# Side-chain swaps in a helical minibinder against human DAXX

## The starting design

The starting design was an 82-residue helical minibinder, modelled against a helical domain of human Death domain-associated protein 6 (DAXX). Every structure and binding outcome described here came from computation rather than experiment.

Target sequence: GPLGSGKKCYKLENEKLFEEFLELCKMQTADHPEVVPFLYNRQQRAHSLFLASAEFCNILSRVLSRARSRPAKLYVYINELCTVLKAHSAKKKLN

Starting binder sequence: GAKVEDILAELARKVDLFESGKLSYEEYKAAQRAIVEEVKKLSKEERKALKERTKKVGEVMVPIAGPAILEEAEDELEAEAQ

The predicted pose of the binder on its target:
Amino acid sequence: GPLGSGKKCYKLENEKLFEEFLELCKMQTADHPEVVPFLYNRQQRAHSLFLASAEFCNILSRVLSRARSRPAKLYVYINELCTVLKAHSAKKKLN
Amino acid sequence: GAKVEDILAELARKVDLFESGKLSYEEYKAAQRAIVEEVKKLSKEERKALKERTKKVGEVMVPIAGPAILEEAEDELEAEAQ
């Protein structure tokens, strides 16, 4: 069958990058154990088009790189992701 | 005391508005920017108190946004002191 087309699939790349960021958060937010589930849940509620986008890929790549080099600023990057993911929410409140 | 509680109340109010869809992304970013400027006016002791107070707020975004705002304010104060 057709081998990898050479085209990058942003959805799969973004899923991997997001998982890497979550793992970093798990190691560095033990004092706030609700943060990782909250961030994961927010990603699950975001529009699929944004989650597959080059824009999200750029954001994830940047925040992951910065979080690895500057652990003291992790909450700056968590806040950025939570905010942008909320802005791209796919779900409406039920009540 | 009172300055820290005022800032915490404002942060919690803006978080609630954003989380309920009553602020746009850009309005929320501007609100965070304004809160950063208020935090820069606090003493070091007051910033430490604010950090501890954000841990006890029930909305998860406040314990996320509070430390983010504090770190941004401290970075800017350090840069301005250069």
């Amino acid at each position: 069958g057709p081998l990898g087309s050479g085209k990058k699939c942003y959805k799969l790349e973004n899923e991997k990058l997001f998982e890497e960021f979550l793992e970093l958060c798990k190691m560095q937010t033990a004092d706030h154990p609700e943060v990782v589930p909250f961030l994961y849940n927010r990603q699950q509620r975001a529009h699929s088009l944004f989650l597959a986008s080059a824009e999200f890929c750029n954001i994830l790549s940047r925040v992951l790189s910065r979080a690895r080099s500057r652990p003291a600023k992790l909450y700056v990057y968590i806040n950025e992701l939570c905010t942008v993911l909320k802005a791209h929410s796919a779900k409406k409140k039920l009540n | 005391g009172a300055k820290v509680e005022d800032i915490l109340a404002e942060l919690a109010r803006k978080v609630d508005l954003f989380e309920s869809g009553k602020l746009s992304y850009e309005e929320y970013k501007a609100a965070q920017r304004a809160i950063v400027e208020e935090v820069k006016k606090l003493s070091k002791e007051e910033r430490k108190a604010l950090k501890e107070r954000t841990k006890k707020v029930g909305e998860v975004m406040v314990p996320i946004a509070g430390p983010a705002i504090l770190e941004e304010a401290e970075d800017e104060l350090e840069a301005e002191a250069q």

Binder helix 4 supplied much of the interface. Its V60, M61 and I64 gathered around target F38, with I64 also reaching target V35, I78 and N79. Further along, binder P67, A68 and E71 lay against the target stretch from K73 to N79, and binder D75 formed a salt bridge with target K73.

From helices 1 and 2, binder F18, Y25 and Y28 covered the target patch of T83, K86 and A87. Binder E19 paired with target R42, and binder Q32 hydrogen-bonded to target N79. On helix 3, binder K55 rested against target H32.

Each mutant was compared with the reference, meaning the best design up to that point.

## Y25F

The predicted verdict on Y25F was neutral for binding. On binder helix 2, phenylalanine lay against target T83 and A87 just as tyrosine had. This suggested that the ring made the contact and the hydroxyl added little. The swap was not kept.

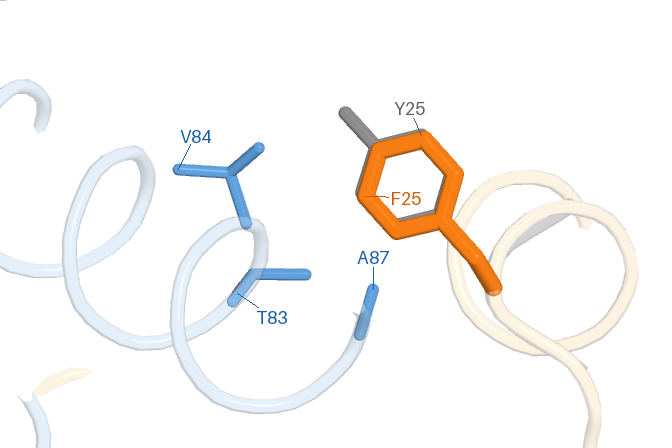
Binder Y25F beside target T83, V84 and A87, with the old side chain gray, the new one orange and target residues blue. Each close-up shows one of several predicted models, with close polar atoms joined by dashes; only those that persist from model to model count as bonds in the text.

## E19D

Scoring placed E19D below the reference in predicted binding. On binder helix 1, aspartate retained both the salt bridge to target R42 and the backbone hydrogen bond to target K86, while binder M61 gained contact with target N79. The shorter side chain may have met the arginine at a poorer angle, but the contacts alone did not explain the loss.

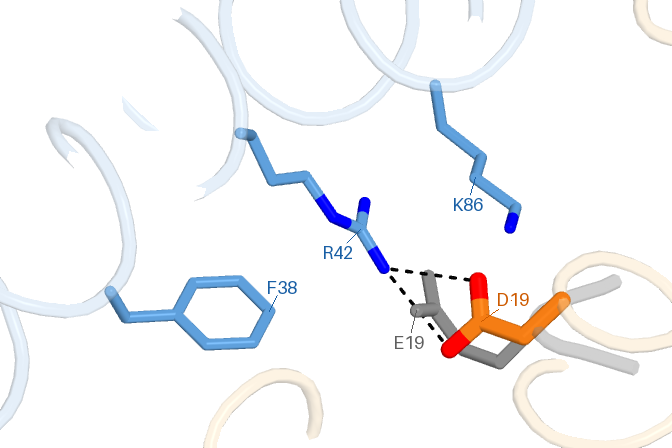
Binder E19D with target F38, R42 and K86.

## A68I

What A68I did to modelled binding was weaken it sharply. The alanine on binder helix 4 had fitted against target V76 and N79, whereas the mutant could not be placed reliably on the target. A space suited to a methyl group probably had no room for isoleucine.

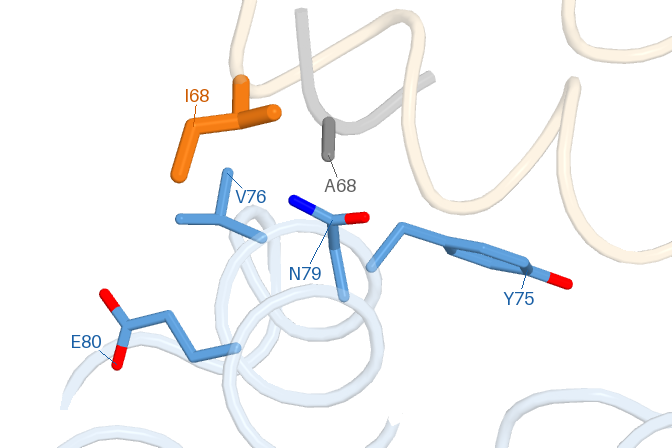
Binder A68I among target Y75, V76, N79 and E80.

## I64D

Given I64D, the model expected greatly diminished binding. The isoleucine on binder helix 4 had nestled among target V35, F38, I78 and N79, and with aspartate no dependable bound arrangement emerged. The likely cause was the loss of hydrophobic packing, together with the cost of stripping water from a charge in a largely nonpolar site.

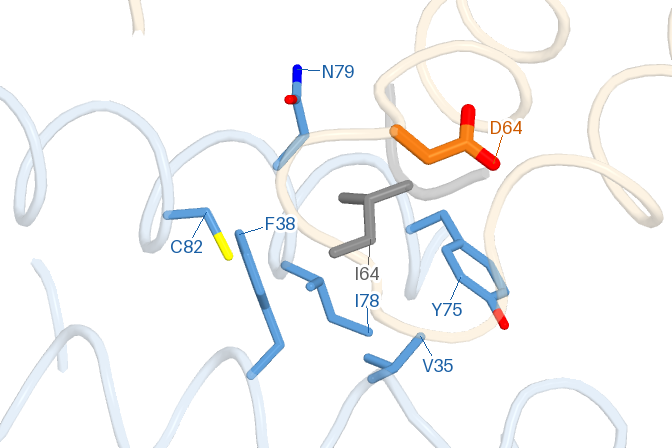
Binder I64D laid onto the earlier design's pose, with target V35, F38, I78 and N79.

## E19Q

As for E19Q, the binder ended up with far worse predicted binding. Glutamine kept the backbone hydrogen bond to target K86, but the salt bridge to target R42 became an ordinary hydrogen bond. Binder M61 again picked up target N79. Since glutamine is close to glutamate in size, the result suggested that the negative charge mattered in this design.

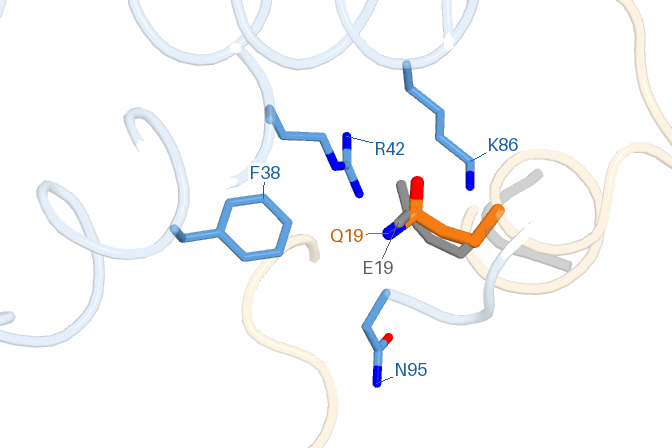
Binder E19Q near target F38, R42, K86 and N95.

## A68L

For A68L, the computed verdict was strongly destabilizing for binding. Leucine still touched target V76 and N79, but its extra bulk found no new partner. Taken with the isoleucine result, this pointed to size as the problem, since a larger side chain could keep binder helix 4 from settling closely against the target.

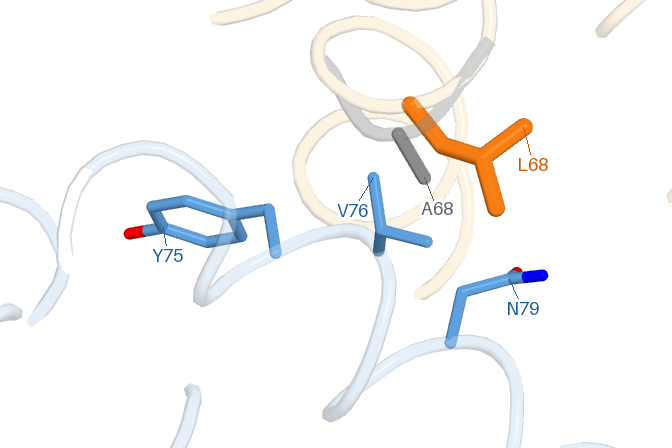
Binder A68L against target Y75, V76 and N79.

## F18D

Scoring of F18D put its predicted binding far below the reference. The ring on binder helix 1 had lain against target T83 and K86. Aspartate instead made salt bridges with target R42 and K86 and a backbone hydrogen bond to K86. Meanwhile, binder E19 lost its own backbone bond to that lysine, and binder Y28 left target T83. The new charge pairs apparently could not make up for the lost packing and the disturbed neighbours.

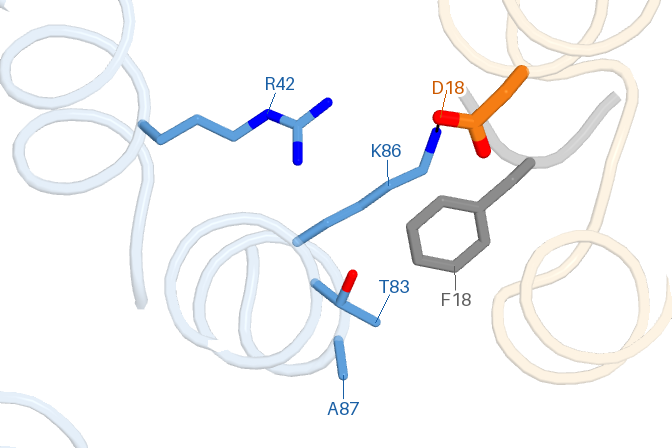
Binder F18D with target R42, T83, K86 and A87.

## F18L

The effect of F18L was to weaken predicted binding. Leucine stayed against target K86 but no longer reached target T83. The penalty was smaller than with aspartate, suggesting that nonpolar character did part of the job and the breadth of the ring did the rest.

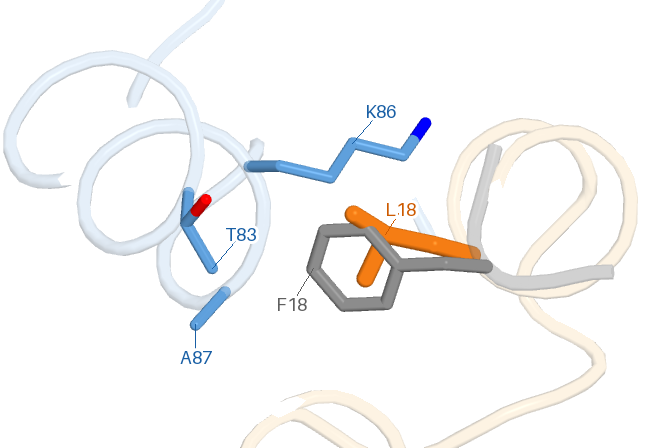
Binder F18L beside target T83, K86 and A87.

## A65P

With A65P, expected binding was much diminished. Both residues only grazed target N79. Elsewhere, binder M61 lost contact with target C82, and binder E71 gained a hydrogen bond to the backbone of target V76. Proline restricts the backbone and lacks an amide hydrogen, so it may have distorted binder helix 4 next to I64.

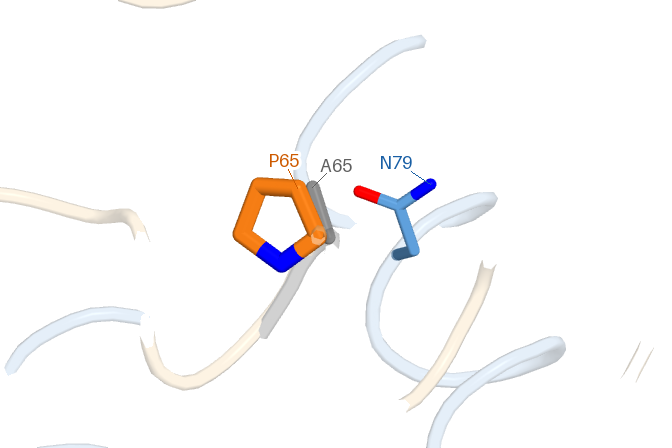
Binder A65P next to target N79.

## M61W

As for M61W, the binder was predicted to bind far worse. Tryptophan on binder helix 4 kept methionine's contacts with target F38 and C82 and added target T83. The added contact gave no hint of the loss, though a large rigid ring may have crowded a space to which flexible methionine could adapt.

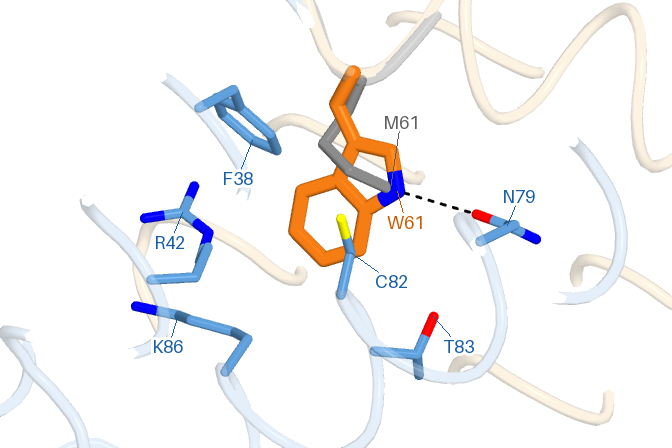
Binder M61W amid target residues including F38, C82 and T83.

## E19L

The modelled verdict on E19L was strongly destabilizing for binding. Glutamate had tied binder helix 1 to target R42 and K86, and the leucine mutant yielded no trustworthy placement. As with glutamine, the inference was that the starting design leaned heavily on this salt bridge.

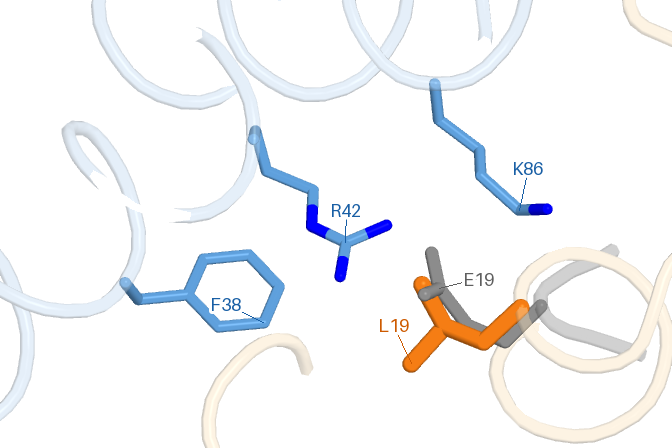
Binder E19L with target F38, R42 and K86.

## K55I

Scoring left K55I far below the reference in predicted binding. Lysine on binder helix 3 had leaned against H32 in a target loop, while isoleucine found no lasting contact with the target. The shorter, β-branched side chain probably lacked the necessary reach. The starting design was still the reference.

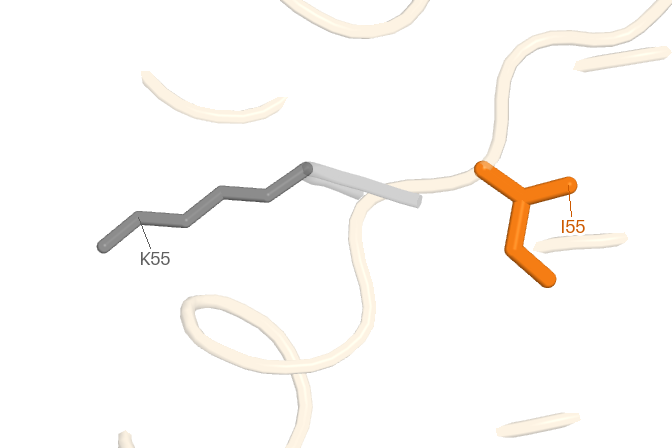
Binder K55I, with the old binder laid onto the new pose and no target residue close enough to draw.

## P63K

What P63K did to predicted binding was strengthen it. Proline on binder helix 4 had only brushed target H32, E34 and Y75. Lysine lay along target E34 and formed a salt bridge with it. Pairing with this acid was a plausible source of the gain, although removing proline may also have helped the backbone. This mutant became the reference.

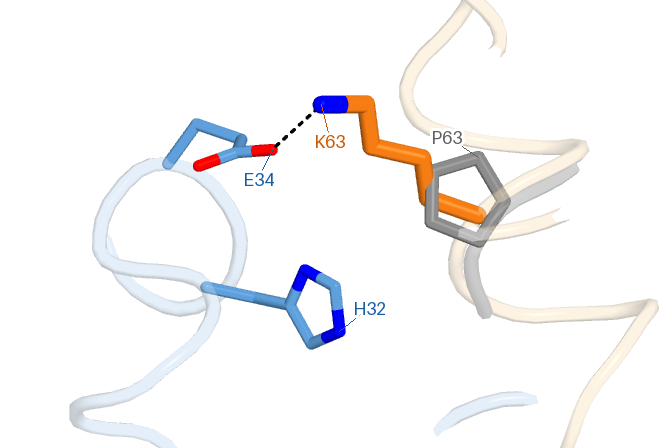
Binder P63K beside target H32 and E34.

## K29Q

Given K29Q on top of P63K, the model expected essentially unaltered binding. Lysine on binder helix 2 had made no consistent target contact, and glutamine merely skimmed target T83. The position seemed too peripheral for this swap to matter, and the lysine stayed.

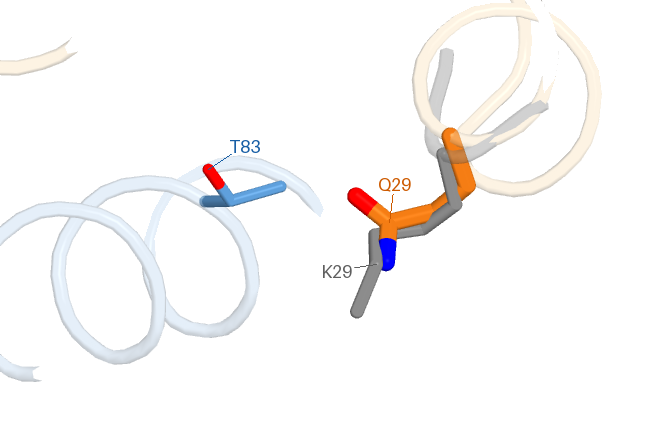
Binder K29Q near target T83.

## K55M

As for K55M, the binder was predicted to bind about as well as before. Methionine preserved the contact with target H32 that isoleucine had lost. A long, flexible side chain therefore seemed more important than charge, with the caveat that only the methionine mutant also carried P63K. The swap was not adopted.

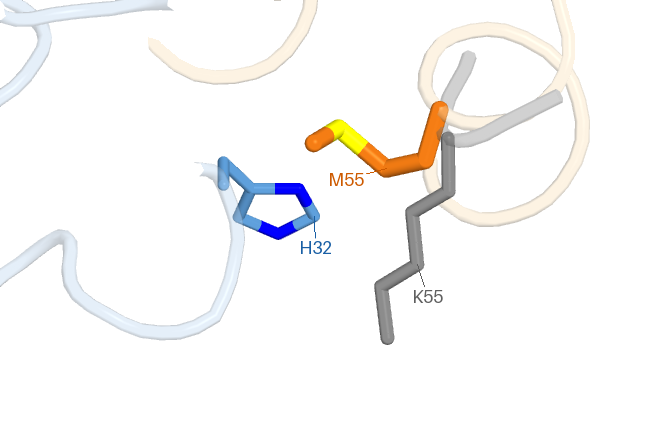
Binder K55M against target H32.

## K29I

The computed verdict on K29I was neutral for binding. Like glutamine, isoleucine made only glancing contact with target T83, where lysine had made none that lasted. Neither a polar nor a hydrophobic replacement had made a clear difference, and the reference stood.

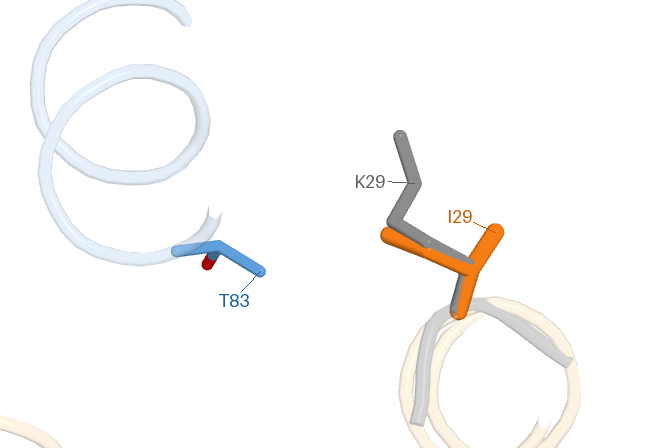
Binder K29I near target T83.

## E19L on the P63K background

Scoring of E19L, this time with P63K present, placed its predicted binding about level with the reference. Leucine rested against target K86, giving up the backbone hydrogen bond to it and the salt bridge to target R42. Binder D75 also lost its packing against target K73.

The same swap had been very costly in the starting design. One reading was that the pairing of binder K63 with target E34 anchored the complex well enough to make the R42 bridge dispensable. The reference kept E19.

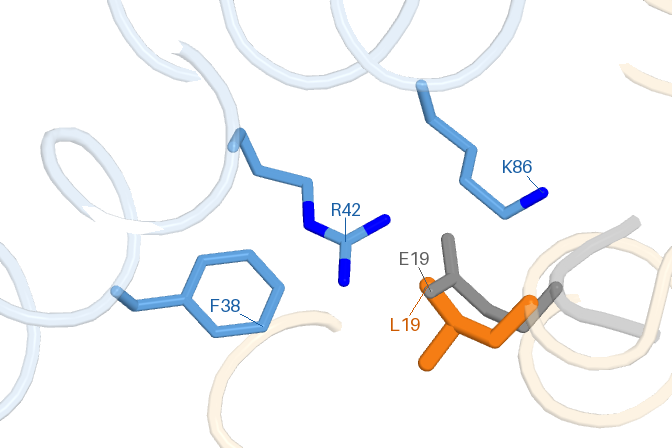
Binder E19L on the P63K background, with target F38, R42 and K86.

## P67F

The effect of P67F was to strengthen modelled binding. Proline on binder helix 4 had contacted target Y75, while phenylalanine spanned both Y75 and target H32. Binder K63 also came against H32, and binder E71 traded its packing on target V76 for hydrogen bonds to the backbone of target L74 and Y75.

An aromatic ring plausibly suited the neighbouring histidine and tyrosine rings, and losing proline may have let the helix settle differently. The swap was carried forward.

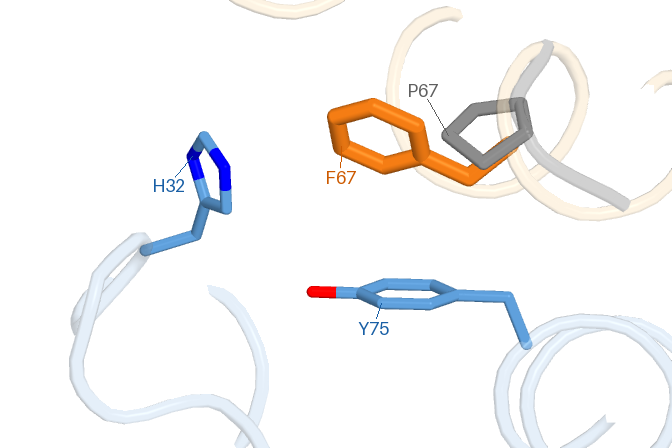
Binder P67F with target H32 and Y75.

## The final design: P63K+P67F

The best design overall was P63K+P67F. Its predicted binding was far better than that of the start, and its interface was modelled with confidence.

Final binder sequence: GAKVEDILAELARKVDLFESGKLSYEEYKAAQRAIVEEVKKLSKEERKALKERTKKVGEVMVKIAGFAILEEAEDELEAEAQ

The original hydrophobic contacts around target F38 remained, now flanked by binder K63 and F67 at target H32, E34 and Y75. Near the end of helix 4, binder E72 and D75 both formed salt bridges with target K73, and D75 also paired with target R70.

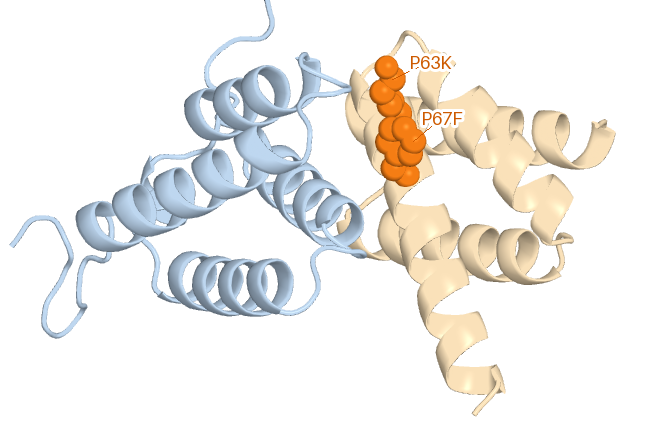
The whole final complex, with the target pale blue, the binder pale orange and the P63K and P67F side chains as orange spheres.

## What this target wanted from a binder

The predictions favored a closely fitted nonpolar centre on binder helix 4: isoleucine at 64 against target V35, F38 and I78, flexible methionine at 61 against target F38 and C82, and small alanine at 68 beside target N79. They also favored aromatic rings on either side, with binder F18 over target T83 and K86, and binder F67 against target H32 and Y75. Tyrosine and phenylalanine served about equally at binder position 25.

Around that centre, the models preferred complementary charges, with binder K63 facing target E34 and binder E19 facing target R42, although leucine was tolerated at 19 once K63 was present. Binder position 55 appeared to need a long, flexible side chain to reach target H32, while position 29 accepted both replacements tried. Binder Y28, Q32, V60 and the acidic end of helix 4 made contacts but were never varied, so their importance remained open.

The predictions argued against extra bulk at binder positions 61 and 68, aspartate at 18 or 64, a smaller nonpolar residue at 18, isoleucine at 55 and proline at 65. Without K63, they also penalized shortening or neutralizing E19. New contacts alone were a poor guide, and the favored swaps were those that engaged nearby target residues while leaving the central packing intact.